# Side-chain swaps in a nanobody against a bacterial NifU family protein

Target, a bacterial NifU family protein: MSASPTVLRAIDRALDRIREGLAPDGFELRVERVTDEGIVELVLQALPDACLDCLVPDQLLDAMLRQAIAPVYPALREVRLEKRLPEEGR

Starting binder, a 118-residue nanobody (VHH): QVQLVESGGGLVQPGGSLRLSCAASGFSISKYSMTWVRQAPGKGPEWIAVIMSSFIFNRTDSTKGRFTISRDNAKNTLYLQMTSLKPEDTALYYCAKLSYRSSPNYYRGPGTQVTVSS

This is the structural model for those sequences.
């Protein structure tokens, strides 16, 4: 189950600043799903030349995402971030 | 070898201001995400602000806009401007170079003590 398209669009827009901050280091951020239970599922996609050492640690990234989303989505309970990083060998 | 050395702390009365400095060597601060963190006695570390390649992200709940992170790339130095200081701001303040894949995933300096008391 998922939240309305209006809510999803508001959350996506709220992430614009963080998305713009990640892009120069080679990362894309998108909203995958927003559940009725207040879970926001995000995907962080590393491009082939992403600077993996430039990415902030998980705890801080989670805090940044929650701070950005909460004002437009008061029902927020959890941010789930799936990181899609380059593996050894393709 | 990465080194970070904080300075500018001290004893200040409530309502006062301080500017903390973090001198970096062994890397260029312009190429990494940098943060200020504080740790009060008996509490866990609390991040304050992050400066990334193209933007600043400030914590808004506990500092309520009173603290501003900045950097001077030519001097390889990170700053935290603190205003309207309160007793609950009393803590060890340290800067950190962030790295997702490192273990530990941040490297910090020894910190500078800020004490807000009448």
């Amino acid at each position: 189950m998922s939240a309305s398209p209006t809510v999803l669009r508001a959350i996506d827009r709220a992430l614009d600043r963080i998305r713009e901050g990640l892009a120069p280091d080679g990362f894309e951020l998108r909203v995958e799903r927003v559940t009725d239970e207040g879970i926001v599922e995000l995907v962080l996609q590393a491009l082939p030349d992403a600077c993996l050492d430039c990415l902030v640690p998980d705890q801080l990234l989670d805090a940044m995402l929650r701070q950005a989303i909460a004002p437009v989505y008061p029902a927020l309970r959890e941010v789930r971030l799936e990181k899609r990083l380059p593996e050894e060998g393709r | 070898q990465v080194q970070l050395v904080e300075s500018g702390g001290g004893l200040v009365q409530p309502g006062g201001s301080l500017r903390l400095s973090c001198a970096a060597s062994g890397f260029s601060i312009s190429k990494y995400s940098m943060t200020w963190v504080r740790q009060a006695p008996g509490k866990g570390p609390e991040w304050i602000a992050v400066i990334m390649s193209s933007f600043i992200f400030n914590r808004t709940d506990s500092t309520k806009g009173r603290f501003t992170i900045s950097r001077d790339n030519a001097k390889n130095t990170l700053y935290l401007q603190m205003t309207s200081l309160k007793p609950e701001d009393t803590a060890l303040y340290y800067c950190a170079k962030l790295s997702y894949r490192s273990s530990p995933n941040y490297y910090r300096g020894p910190g500078t003590q800020v004490t807000v008391s009448s």

The site combines a helical surface, including target I18, G21, D25, L60, M64 and Q67, with the stretch from target C51 to P57. The binder's CDR2 and framework residues W47, V50 and T60 cover the helical surface, while CDR3 meets target L52, L55, V56 and P57.

All structures and binding effects here are computed predictions, not measurements. Numbering runs sequentially along each chain, without an antibody scheme. Every swap is made in the binder, and each mutant is compared with the parent sequence, meaning the best design so far.

## R to S at position 59, Y to L at position 100

Given these two swaps, predicted binding drops. In the parent sequence, R59 in CDR2 only grazes target Q67, while Y100 in CDR3 pairs its backbone with target L55 and lies against target L55, K83 and L85. The mutant has no reliable pose, so its contacts cannot show which swap matters. Neither is kept.

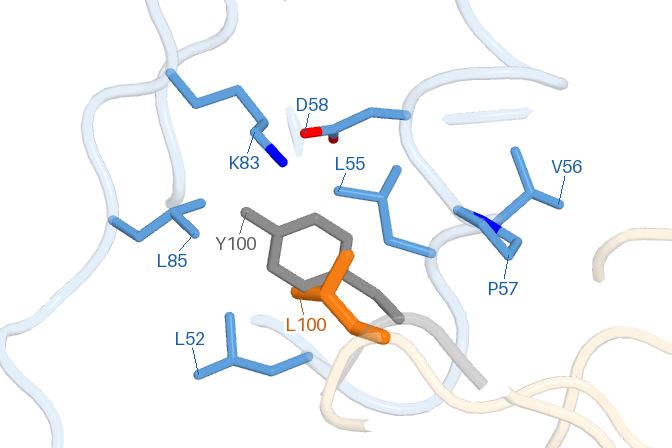
Y to L at position 100, with the old side chain gray, the new one orange and target residues including L55, K83 and L85 blue. Here and below, any dashes link polar atoms that lie close in one sampled model; the text goes by what most predictions agree on, which may be fewer bonds.

## F to Y at position 55, Y to S at position 100

The computed verdict on this pair is neutral for binding. In CDR2, Y55 keeps the phenylalanine's contacts with target R17 and G21 and adds target I18 and M64. S100 gives up the tyrosine's packing and backbone hydrogen bond, merely brushing target C51, D53 and C54. Gains may offset losses, or Y100 may matter less than its contacts suggest. The parent sequence stays.

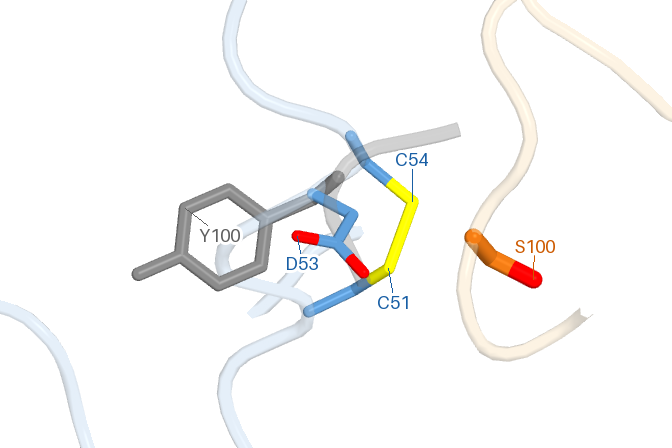
Y to S at position 100 near target C51, D53 and C54, with the old binder laid onto the new pose.

## F to E at position 57, R to Q at position 101

These swaps are predicted to reduce affinity and are dropped. F57 in CDR2 normally rests on target I18, M64 and Q67, and R101 in CDR3 on target L52. The mutant cannot be placed with confidence. A carboxylate probably suits that largely greasy patch poorly, though the swap at 101 could contribute.

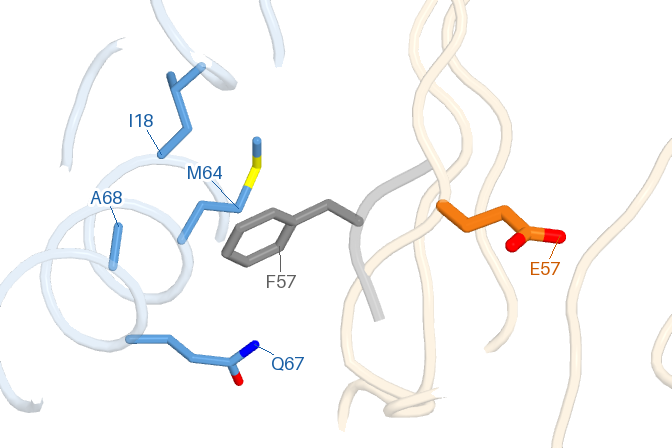
F to E at position 57 near target I18, M64 and Q67, with the mutant laid onto the earlier pose.

## S to A at position 33, S to D at position 103

This mutant's modelled grip is tighter than before, and it becomes the parent sequence. In CDR1, A33 skims target C54 and V56 as serine did, plus target D53. Position 103 in CDR3 has no lasting contact either way. Binder M52 gains packing against target V56 while binder L98 loses it. These small shifts don't explain the gain.

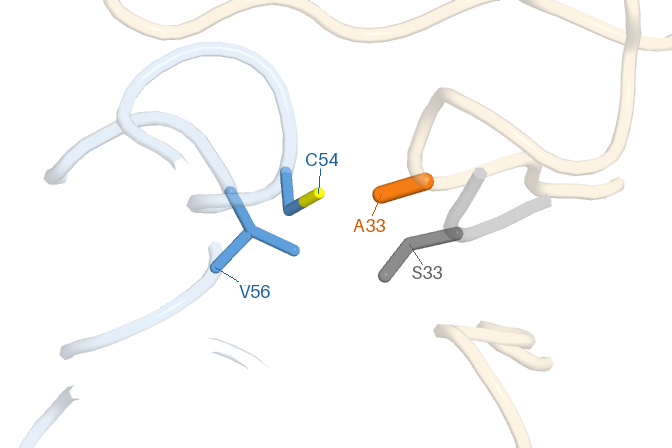
S to A at position 33 beside target C54 and V56.

## M to W at position 52, N to L at position 58

When these CDR2 swaps enter the parent sequence, predicted binding weakens. M52 touches target V56, whereas W52 spreads across target G21, L22, L55, V56 and M64. However, position 58 and binder T60 lose their backbone hydrogen bonds to target Q67, and binder S53 loses its bond to target D25. The bulky indole may displace the loop, trading polar anchors for packing. Neither swap is kept.

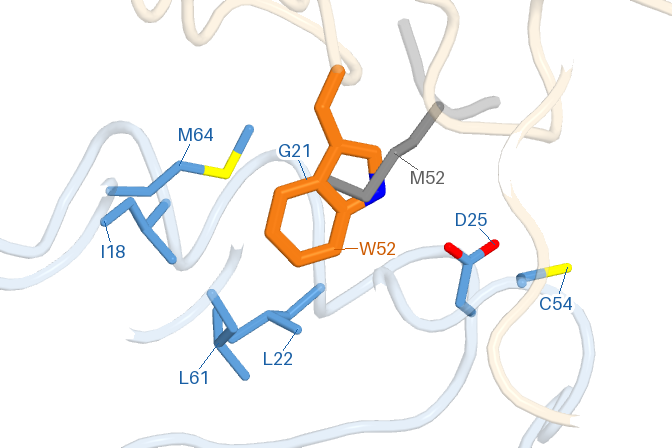
M to W at position 52 among target residues including G21, L22, D25 and M64.

## R to Q at position 59

With glutamine here, computed binding falls, so arginine stays. Both only brush target Q67, and Q59 also grazes target A63. Elsewhere, despite some new packing, binder W47 comes off target A63, binder F57 comes off target I18, and binder T60 loses its hydrogen bond to target Q67. R59 may help position its neighbours.

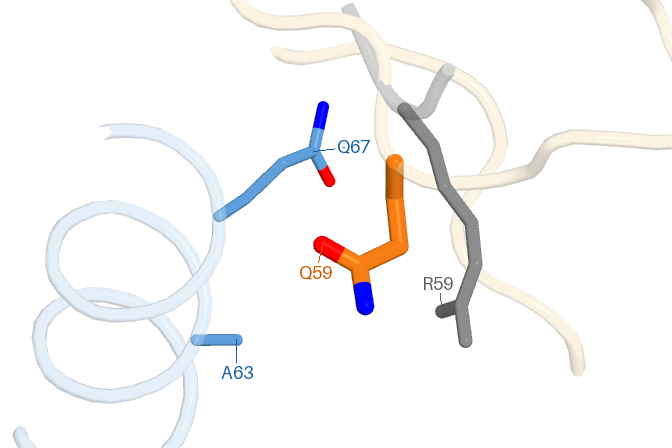
R to Q at position 59 beside target A63 and Q67.

## F to T at position 57

The predicted verdict on threonine is strongly destabilizing for binding. Phenylalanine covers target I18, M64 and Q67, while the mutant finds no dependable pose. This swap stands alone, so the loss belongs to position 57, where a small polar side chain probably cannot replace the ring's broad surface. F57 stays.

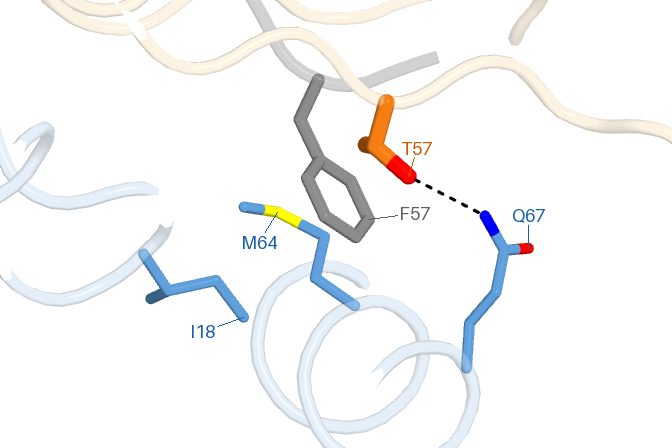
F to T at position 57 facing target I18, M64 and Q67.

## R to Q at position 59, Y to L at position 100

This pair is modelled as sharply affinity-reducing and is discarded. In the parent sequence, R59 grazes target Q67, and Y100 has its original contacts plus a hydrogen bond to target E88. No trustworthy pose emerges for the mutant. Because Q59 alone costs less, leucine at 100 appears to add harm of its own.

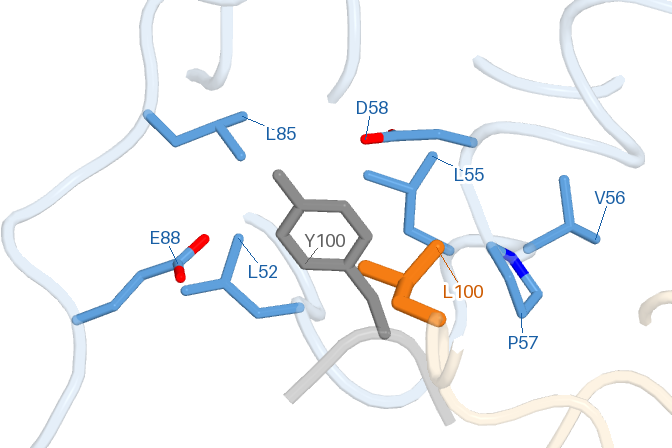
Y to L at position 100 near target L55, L85 and E88, with the mutant laid onto the earlier pose.

## N to S at position 58, Y to K at position 100

The mutant's predicted grip is looser, so the parent sequence stands. S58 retains the hydrogen bond to target Q67, which makes sense for a backbone interaction. K100 lies against target D53 but gives up the tyrosine's contacts with target L55, K83, L85 and E88. That makes lysine the likelier cause, though it isn't isolated.

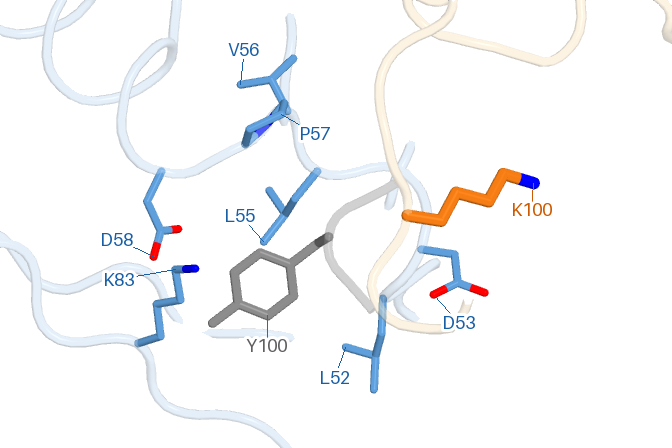
Y to K at position 100 near target D53, L55 and K83.

## Y to H at position 32, M to Y at position 52

Introducing these swaps weakens modelled binding, and neither carries forward. Y32 in CDR1 normally leans on target D53, and M52 on target V56. The mutant's placement is uncertain. As with tryptophan, a rigid ring at 52 may fit less well than flexible methionine, but both rings come with a second swap.

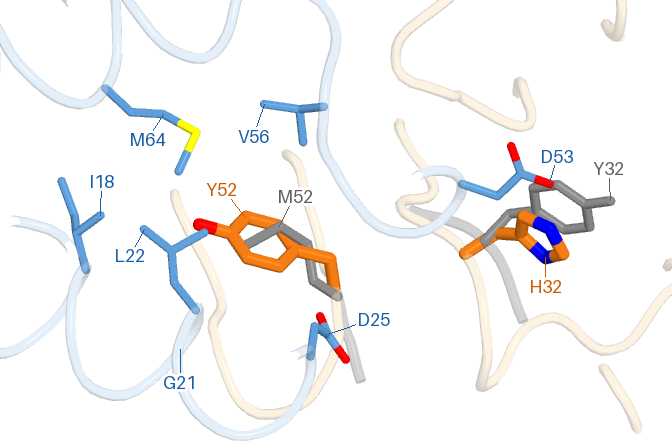
M to Y at position 52 and Y to H at position 32, with target residues including G21, D53 and V56.

## F to Y at position 55

Given this swap alone, predicted binding drops, and F55 stays. Both rings contact target R17, I18 and G21, and tyrosine also reaches target M64. Meanwhile binder F57 loses target I18 and binder W47 loses target A63. The added hydroxyl may nudge neighbouring packing out of place; the earlier Y55 mutant also loses that F57 contact.

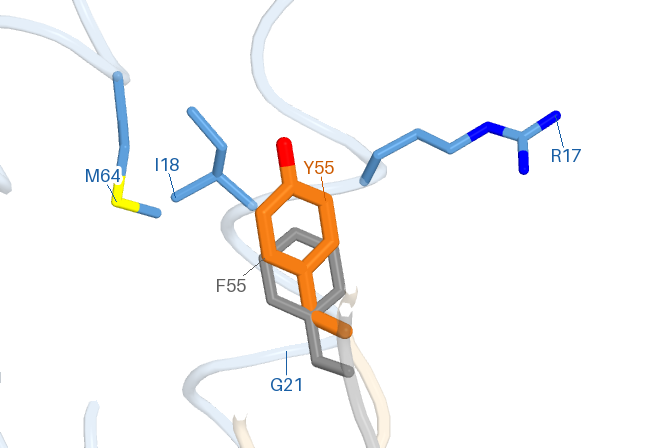
F to Y at position 55 against target R17, I18, G21 and M64.

## F to G at position 55

Glycine's computed verdict is destabilizing for binding, and it is not kept. It removes the ring lying over target R17, I18 and G21, and no convincing pose results. Lost packing and a floppier CDR2 are both plausible reasons.

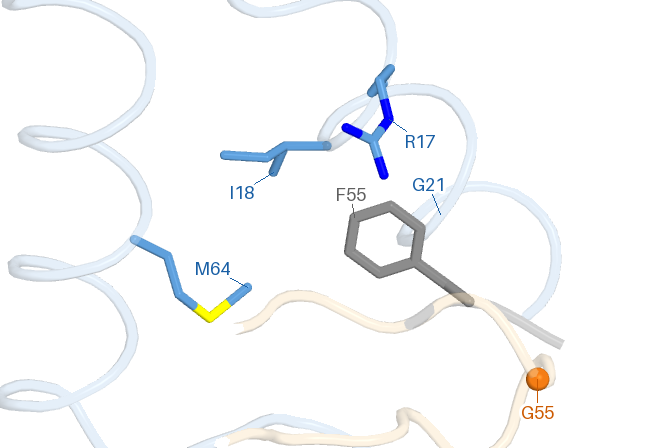
F to G at position 55 near target R17, I18 and G21, with the mutant laid onto the earlier pose.

## R to G at position 59

This swap is expected to reduce affinity, so R59 remains. Its light touch on target Q67 disappears, and binder T60 loses both its packing and its backbone hydrogen bond there. Glutamine at 59 costs the same bond, supporting an indirect role for arginine.

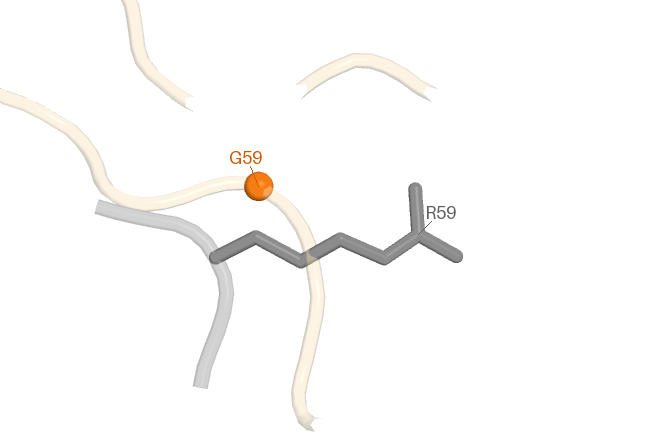
R to G at position 59, with the old binder laid onto the new pose.

## S to D at position 99, N to F at position 105

This CDR3 mutant's predicted grip is tighter, and both swaps join the parent sequence. S99 grazes target D53 and L55, whereas D99 grazes target L55 and P57. N105 rests on target P57, but F105 has no persistent contact.

Around them, binder L98 gains target L60, binder P104 gains target Q59, and binder Y100 leaves target K83 and takes over target L52 from binder R101. The loop may settle more favorably, though neither swap can be credited alone.

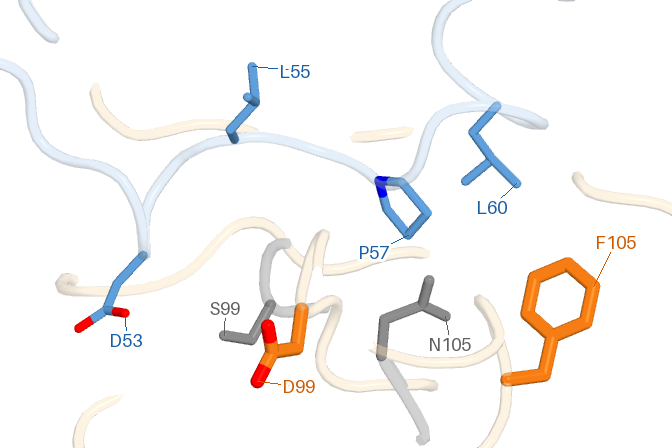
S to D at position 99 and N to F at position 105, with target D53, L55, P57 and L60.

## F to H at position 55, Y to M at position 100

With these swaps introduced, computed binding is greatly weakened. H55 hydrogen-bonds to target E20 and keeps target G21, but leaves target R17 and I18. M100 still touches target L55, without the backbone pairing or the packing on target L52 and L85. Binder S53 also loses its bond to target D25. Both loops seem to lose their seating, and the pair is dropped.

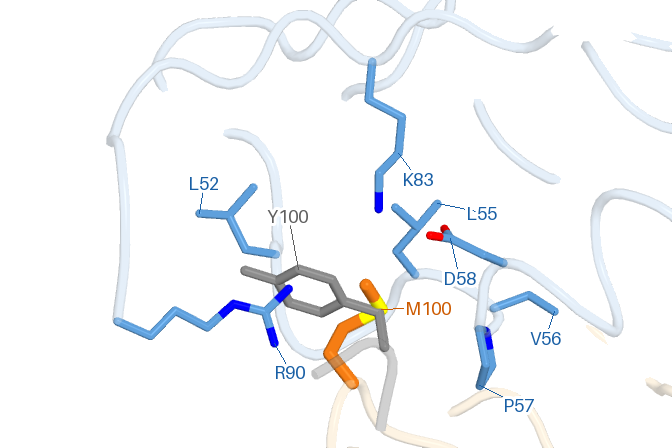
Y to M at position 100 near target L52, L55 and K83.

## S to N at position 53, F to I at position 57

Predicted binding falls steeply with this CDR2 pair, which is not kept. The swaps replace the serine bonded to target D25 and the ring covering target I18, M64 and Q67, leaving no reliable pose. Hydrophobicity alone may be insufficient at 57, although the longer side chain at 53 could also be responsible.

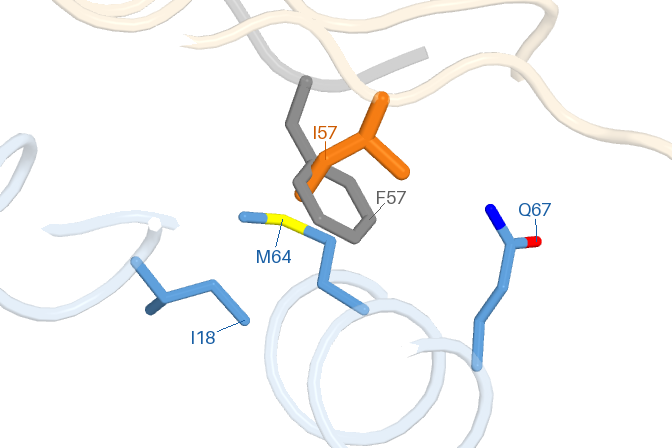
F to I at position 57 facing target I18, M64 and Q67.

## S to D at position 102

The modelled verdict on this CDR3 swap is neutral, and the parent sequence is unchanged. Serine and aspartate both just skim target P57, consistent with a tolerant edge position. Binder D99 comes close to the like-charged target D53, with no clear net cost.

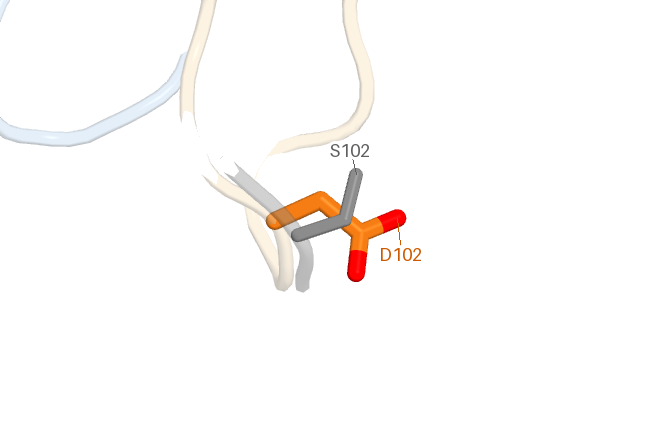
S to D at position 102, with no target residue close enough to draw.

## I to F at position 29

This CDR1 swap is predicted to enhance affinity and is kept. Neither side chain makes steady contact with the target, but nearby binder K31 now packs against target D53 and forms a salt bridge with it. The larger ring may reshape CDR1 so that the opposite charges meet.

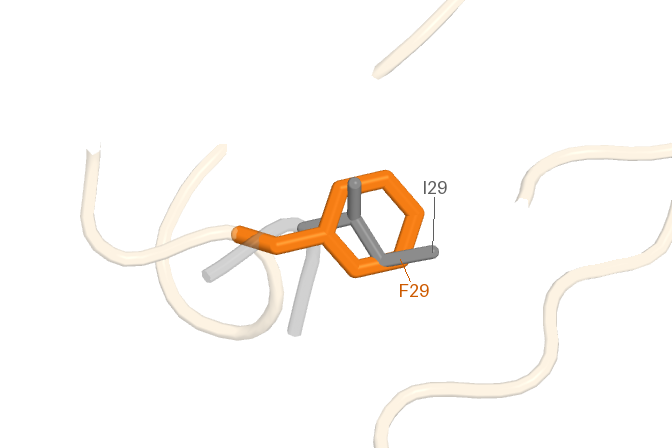
I to F at position 29, with no target residue close enough to draw.

## The resulting design and what the target wants

The best design carries I to F at position 29, S to A at 33, S to D at 99, S to D at 103 and N to F at 105. Its predicted binding is far better than the starting binder's, and its interface is modelled with confidence.

Its sequence: QVQLVESGGGLVQPGGSLRLSCAASGFSFSKYAMTWVRQAPGKGPEWIAVIMSSFIFNRTDSTKGRFTISRDNAKNTLYLQMTSLKPEDTALYYCAKLDYRSDPFYYRGPGTQVTVSS

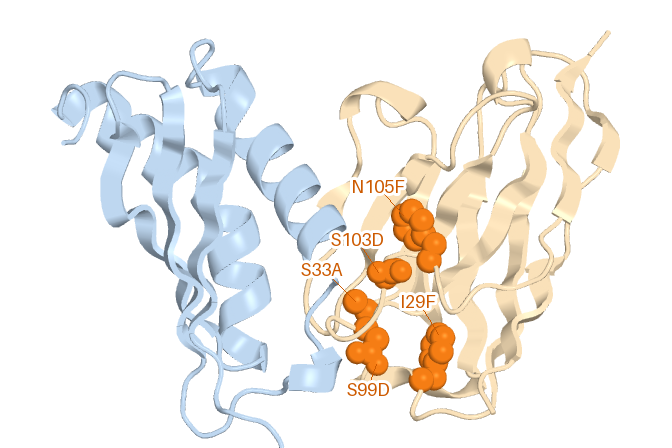
The whole final complex, with the target pale blue, the binder pale orange and side chains that differ from the start as orange spheres.

On the helical surface, the predictions favor hydrophobic cover: binder F55 over target I18 and G21, binder F57 over target I18, M64 and Q67, and the unvaried framework W47 and V50 over target L60. Hydrogen bonds border this patch, from binder S53 to target D25 and, through backbone, from binder N58 and T60 to target Q67. Binder R59 is favored despite making little contact itself.

Binder Y100 anchors CDR3 through backbone pairing with target L55, packing on target L52 and L85, and a hydrogen bond to target E88, while binder L98 and P104 cover target P57. Basic side chains suit the acidic residues here: binder K31 and R101 form salt bridges with target D53, and R101 also with target E88.

The predictions argue against replacing binder F55, F57 or R59. With less certainty, because the swaps come in pairs, they also disfavor large rings at 52 and leucine, lysine or methionine at 100, although serine at 100 is tolerated alongside Y55. They favor keeping the aromatic core and its hydrogen bonds while varying peripheral CDR1 and CDR3 positions, where a side chain that hardly meets the target may help its neighbours fit.